# Mutating a minibinder against a clostridial eL8-family protein

The target was a ribosomal protein eL8/eL30/eS12/Gadd45 domain-containing protein from Clostridia.

Target sequence: MEIKNNTRLYGMLGFAMRAGRVIIGTEIVCSSMSRRGKDSPKLVLVSFTASAGTKKKVLTKSEFYHIDCIVIDIDSGELGRLLGKTYAPTVIAITDERFADEIKRAIGSDNQGGDQ

Starting binder: GIDYASIRTDADLERVHAEQRARFEARLRREGKSAEEIEDELEEFDEIYGMLAEAFRRGDAAALEDLRRLERAMERNGSPPSLPLVRELIRILQ

Folding the sequences together gives this model.
Amino acid sequence: MEIKNNTRLYGMLGFAMRAGRVIIGTEIVCSSMSRRGKDSPKLVLVSFTASAGTKKKVLTKSEFYHIDCIVIDIDSGELGRLLGKTYAPTVIAITDERFADEIKRAIGSDNQGGDQ
Amino acid sequence: GIDYASIRTDADLERVHAEQRARFEARLRREGKSAEEIEDELEEFDEIYGMLAEAFRRGDAAALEDLRRLERAMERNGSPPSLPLVRELIRILQ
């Protein structure tokens, strides 16, 4: 008995994708982390179904470049469907600070219990 | 080796990918990579293929730009084994 309560997160990811503020794919995201400017990663999201090595690599590199990185409770197949892709991306990045902040809040509020 | 210039259909692309994947895995094993390292490399290799297959099916200007972005990332990251296939698909679509 569990109810998925990630509706706000999914909505924000869809909005970010439609606004053109999402980088998709481990190779492109990792290559982009050293860049500066409006198209640089502001938030990196890793599917929980990513291999342990991929999670470690992406988290470590994100920490090095001072970019927030979160392992999300969305499998890569579902992530692909949400983003309108025919493949299963393992890693994505949000390139807009406002979308990144909203997505982080959506993740945090979905995990909040009790005292609100 | 692999005849990238023969790619005309989704089936051709799938065949080329399977051949490239088998050669890449065999190379990683000869280099003494651990099972975990091989799993990580093949996961990323398959993600890249998904991106290529989607771009090939779409065939539009946005697909071409996605491939060029991927090419630039690969060149920065040491030219992984998918780079020749990415370049061939760019040539086909431009």
């Amino acid at each position: 008995m569990e109810i998925k309560n990630n509706t706000r997160l999914y909505g924000m990811l869809g909005f970010a994708m439609r606004a053109g503020r999402v980088i998709i794919g481990t190779e492109i995201v990792c290559s982009s982390m050293s860049r500066r400017g409006k198209d640089s990663p502001k938030l990196v999201l890793v599917s929980f179904t990513a291999s342990a090595g991929t999670k470690k690599k992406v988290l470590t590199k994100s920490e090095f470049y001072h970019i927030d990185c979160i392992v999300i409770d969305i499998d890569s197949g579902e992530l692909g469907r949400l983003l309108g892709k025919t493949y299963a991306p393992t890693v994505i990045a949000i390139t807009d600070e406002r979308f990144a902040d909203e997505i982080k809040r959506a993740i945090g509020s979905d995990n909040q219990g009790g005292d609100q | 080796g692999i005849d990238y210039a023969s790619i005309r259909t989704d089936a051709d692309l799938e065949r080329v990918h399977a051949e490239q994947r088998a050669r890449f895995e065999a190379r990683l094993r000869r280099e003494g990579k651990s099972a975990e390292e091989i799993e990580d490399e093949l996961e990323e290799f398959d993600e890249i293929y998904g991106m290529l297959a989607e771009a090939f099916r779409r065939g539009d200007a946005a697909a071409l730009e996605d491939l060029r972005r991927l090419e630039r990332a690969m060149e920065r990251n040491g030219s992984p084994p998918s780079l020749p296939l990415v370049r061939e698909l760019i040539r086909i679509l431009q």

All structures and outcomes here came from computational prediction, not from an assay.

## Mutant 1

The binder's I48 grazed target E27, and its R69 rested against target I28. With I48T and R69K, predicted engagement was enhanced, and both mutations were carried forward. Neither new residue made a lasting contact, so the contacts did not explain the gain.

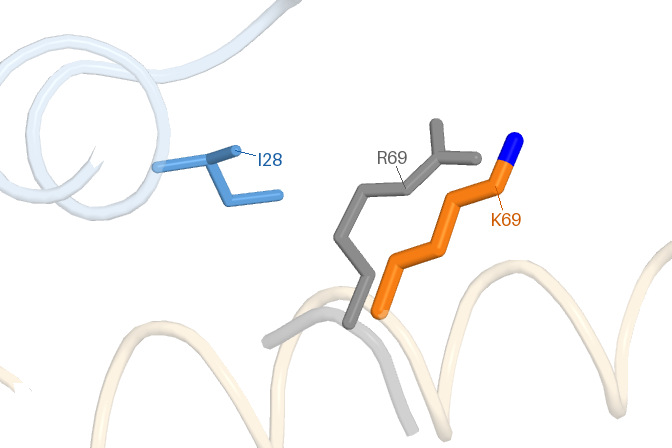
R69K near target I28, with the old side chain gray, the new one orange and the target blue. The close-ups each come from a single predicted structure, whose polar contacts are dashed; the text counts only contacts that most of the models share.

## Mutant 2

E54K, R58Y and R76N came next. E54 had formed a salt bridge with target K85, hydrogen-bonded to T86 and leaned on Y87. R58 and R76 had sat near the target's like-charged K85 and R35, respectively.

The predicted effect was strongly detrimental. The binder shifted, K54 faced the positive target K85, and Y58 and N76 made little or no contact. Turning an attraction into a repulsion probably outweighed any relief from removing the arginines.

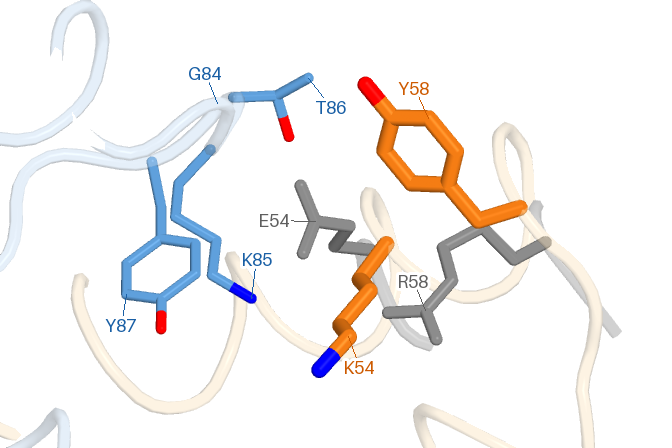
E54K and R58Y beside target K85, T86 and Y87.

## Mutant 3

This mutant combined E47Y, G50F and M74H. E47 had hydrogen-bonded to the target backbone at T26 and T90, G50 had skimmed target Y87, and M74 had lain against target E27.

Severe impairment was the probable result. The binder could not be placed reliably, perhaps because the added rings crowded a close-fitting surface.

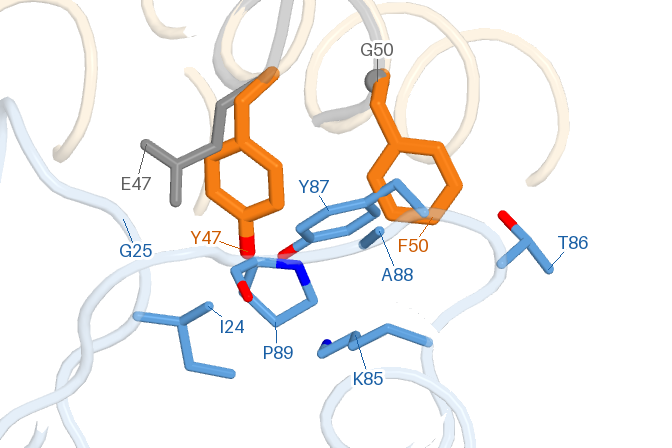
E47Y and G50F laid onto the earlier pose, near target G25, Y87 and P89.

## Mutant 4

E43K replaced a glutamate hydrogen-bonded to target S51 and T54, while E54D and R58S altered the pair beside target K85.

Predicted affinity turned out far lower. K43 lost those hydrogen bonds, D54 reached target T86 but lacked the salt bridge, and S58 made no stable contact. Lysine cannot accept hydrogen bonds as a carboxylate does, which likely contributed.

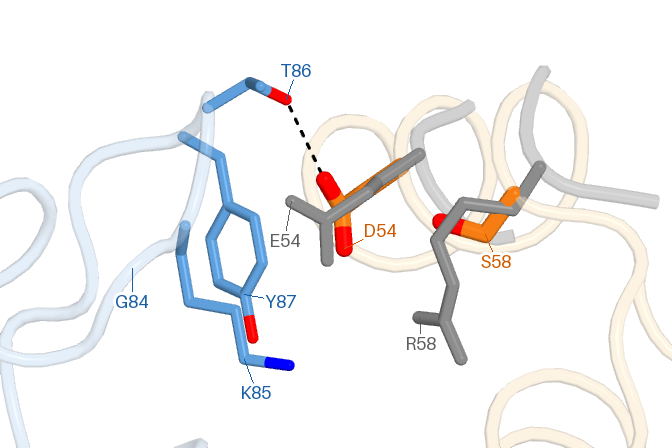
E54D and R58S beside target K85, T86 and Y87.

## Mutant 5

E39S, D40S and E43L changed acidic residues around target S51, which E39 had brushed and the other two had hydrogen-bonded.

Modelled engagement was badly impaired. S40 kept its bond, but S39 lost touch and L43 only grazed the serine. Binder E47 also lost its bond to the target's T26 backbone. Leucine probably suited this hydroxyl-rich patch poorly.

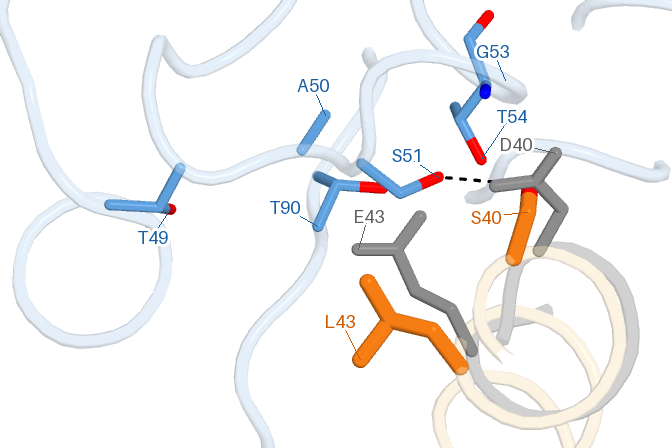
E43L and D40S near target S51, G53 and T54.

## Mutant 6

D40S and E44T came with S82F, away from the interface. D40 had touched target S51 and G53. E44 had rested on target T26 and paired with K57, but lay near the negative E27.

The predicted effect was favorable, making this the best design so far. S40 now hydrogen-bonded to target T54, T44 still touched T26, and binder E36 gained a salt bridge to target K56. Smaller, neutral side chains may have eased repulsion and let the helix settle, though no single mutation could be credited.

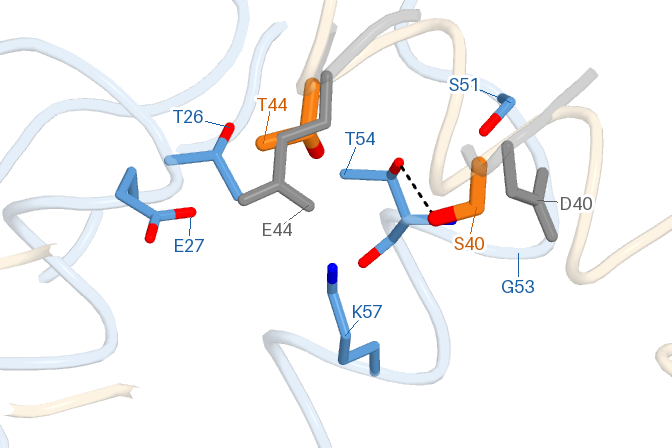
D40S and E44T among target T26, E27, T54 and K57.

## Mutant 7

E47S shortened the glutamate bonded to target T26 and T90, and M74K put a positive charge where methionine had met target E27.

The prediction was a large impairment. K74 formed a salt bridge with that E27, but S47 made none of the glutamate's hydrogen bonds. Serine was probably too short, and the new charge pair did not compensate.

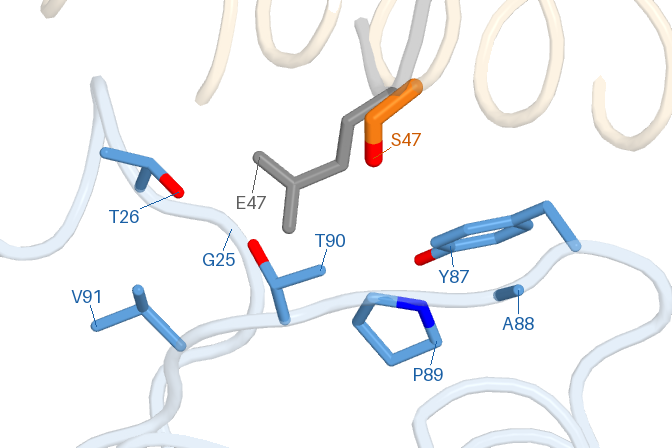
E47S near target T26, P89 and T90.

## Mutant 8

E47N changed the same backbone-binding glutamate, alongside M51E and M74Y. M51 had lain against target G25 and Y87, and M74 against target E27.

Computed affinity came out much lower. N47 made only glancing contacts, E51 stayed on target Y87, and Y74 disengaged. Binder E43 also lost contacts with target A50 and S51, suggesting that the disruption spread along the helix.

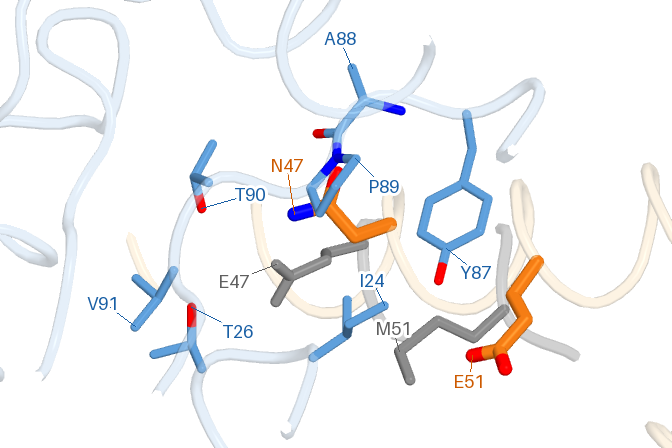
E47N and M51E near target T26, Y87 and T90.

## Mutant 9

E36Q neutralized the partner of target K56. M51F enlarged the residue on target G25 and Y87, and K69I replaced a lysine that scarcely reached target I28.

Predicted engagement was essentially preserved, and the mutations were not kept. Q36 lost the salt bridge, while F51 and I69 both settled against target I28. Added hydrophobic contact may have offset lost polar bonds.

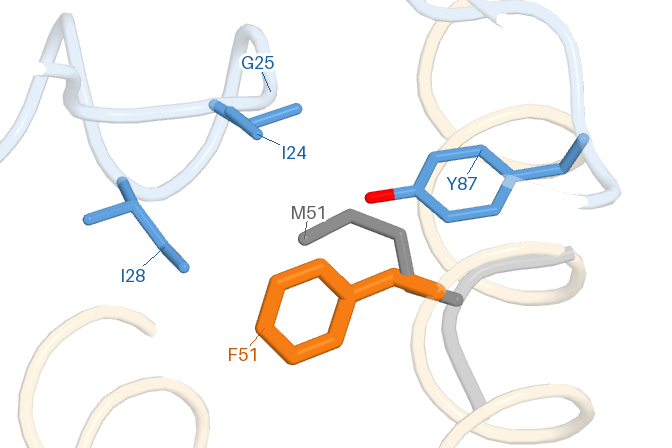
M51F among target G25, I28 and Y87.

## Mutant 10

E54P and R57E replaced residues hydrogen-bonded to target T86, and M74H changed the contact with target E27.

The modelled effect was detrimental. Those hydrogen bonds vanished, as did the salt bridge to target K85, and H74 made only slight contact. Proline, which lacks a backbone NH, may also have disturbed the binder's helix.

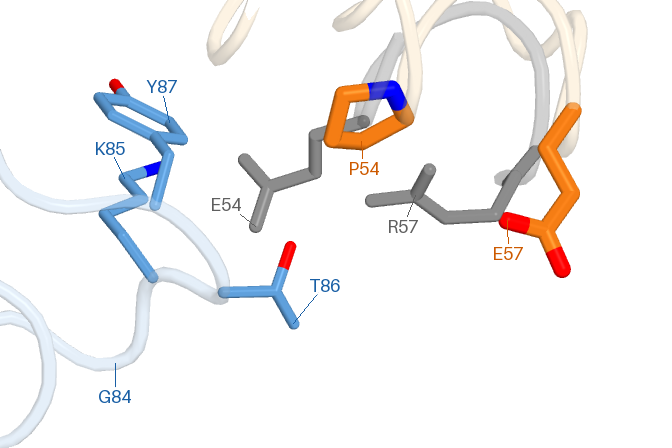
E54P and R57E beside target K85 and T86.

## Mutant 11

E47Y was joined by M74R and N77K. E47 had bridged target T26 and T90, while M74 had touched target E27 and N77 had hydrogen-bonded to it.

A large impairment was probable. R74 and K77 both formed salt bridges with target E27, and Y47 kept a backbone bond to T26 but lost T90. A single hydroxyl apparently could not replace a forked carboxylate.

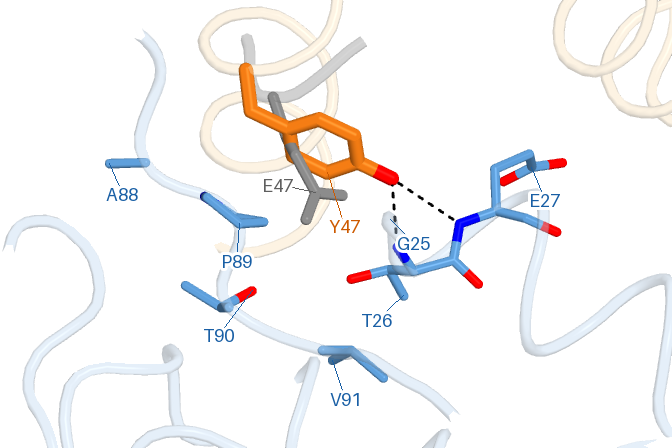
E47Y near target G25, T26 and T90.

## Mutant 12

E36D, S40D and T44L altered residues that had touched target K56, T54 and T26, respectively.

Predicted affinity turned out lower. D36 lost contact, D40 traded target T54 for S51, and L44 remained on T26. Aspartate at binder position 36 was likely too short for the salt bridge.

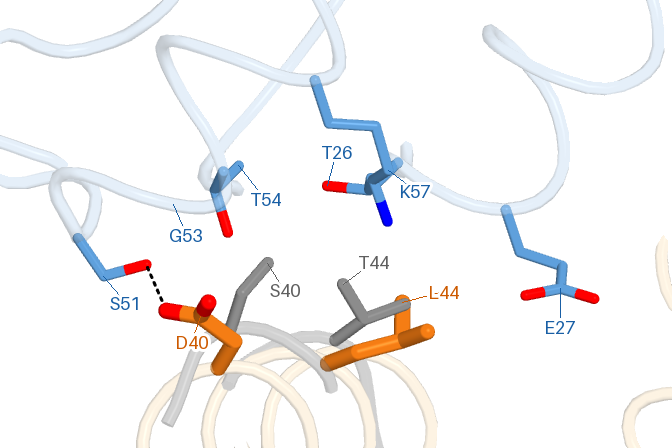
S40D and T44L near target T26, S51 and T54.

## Mutant 13

E36K, E47M and E54D changed the glutamates that had held target K56, the T26 and T90 backbone, and K85, respectively.

Expected engagement was severely impaired, and no dependable binding arrangement emerged. Plausibly, K36 repelled the target lysine while M47 could not supply the backbone hydrogen bonds.

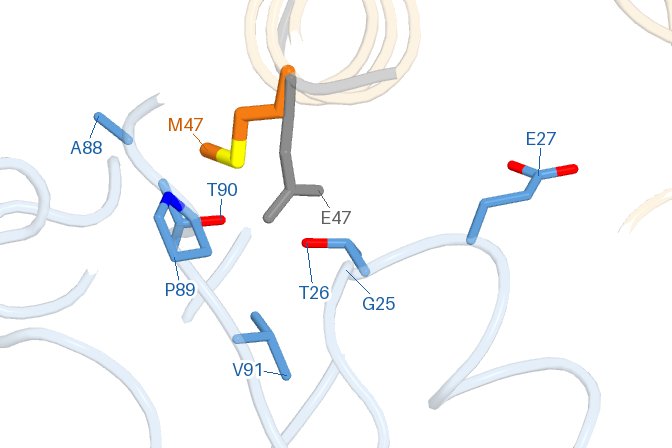
E47M laid onto the earlier pose, near target T26, P89 and T90.

## Mutant 14

T44E, K69F and N77D came together. T44 had touched target T26, K69 had brushed target I28, and N77 had hydrogen-bonded to target E27.

The computed effect was detrimental. F69 lay against target I28 and E44 regained target K57, but binder S40 lost its bonds to target T54. Both E44 and D77 sat near the target's E27, so charge repulsion was a likely cause.

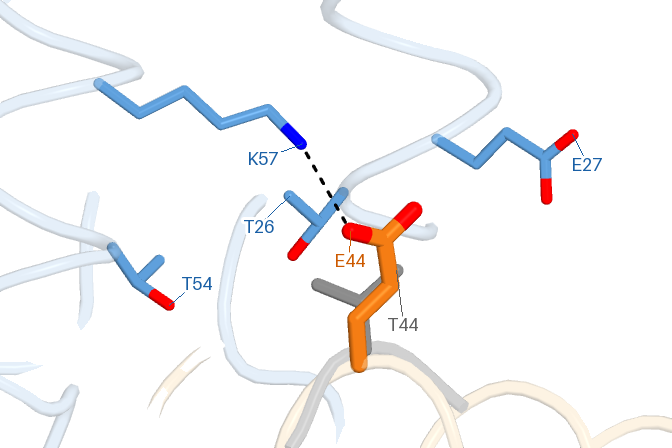
T44E among target T26, E27, T54 and K57.

## Mutant 15

E41M replaced a salt-bridge partner of target K57. E43D and E54D shortened the glutamates at target S51 and T54, and at K85 and T86, respectively.

The prediction pointed to a large impairment. Both aspartates kept some hydrogen bonds, but D43 lost the target's S51 backbone, and the salt bridges to K57 and K85 disappeared. Reach seemed to matter as well as charge.

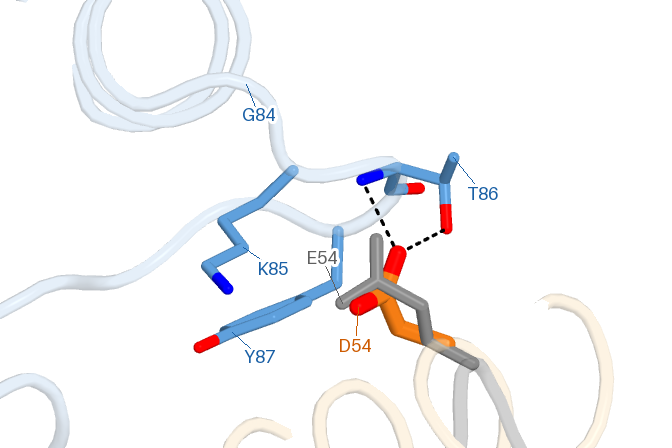
E54D beside target K85, T86 and Y87.

## Mutant 16

G59R changed a loop residue with no regular target contact. M74L and S79R changed residues at target E27, which M74 had pressed against and S79 had only skimmed.

Predicted affinity turned out higher, and all three were kept. L74 maintained the contact, R79 added a salt bridge to target E27, and R59 stayed unengaged. The new charge pair plausibly helped, though it was never tested alone.

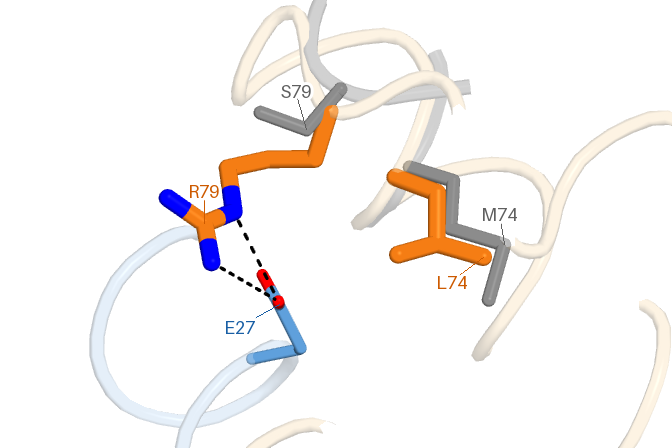
S79R and M74L beside target E27.

## What this target wants from a binder

The best design overall, mutant 16, carried D40S, E44T, I48T, G59R, R69K, M74L, S79R and S82F. It was predicted to bind far better than the start, with a confidently modelled interface.

Final binder: GIDYASIRTDADLERVHAEQRARFEARLRREGKSAEEIESELETFDETYGMLAEAFRRRDAAALEDLRKLERALERNGRPPFLPLVRELIRILQ

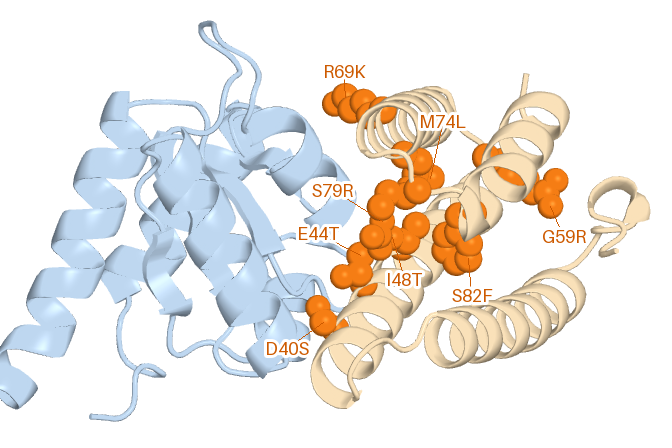
The final complex, with the target pale blue, the binder pale orange and the mutated side chains as orange spheres.

The predictions favored glutamates along the binder's second helix: E43 for target S51 and T54, E47 for the T26 and T90 backbone, and E54 for K85 and T86. Every mutant that replaced one fared worse, even with aspartate, although other mutations always came along.

Around that core, they favored E36 reaching target K56, small hydroxyl-bearing residues at binder positions 40 and 44, and a hydrophobic residue at 51 against target Y87. Target E27 was best met by the binder's nonpolar L74, hydrogen-bonding N77 and positive R79.

The predictions argued against placing acids beside target E27, placing lysine opposite target K85, or giving up the binder's E47 for salt bridges elsewhere.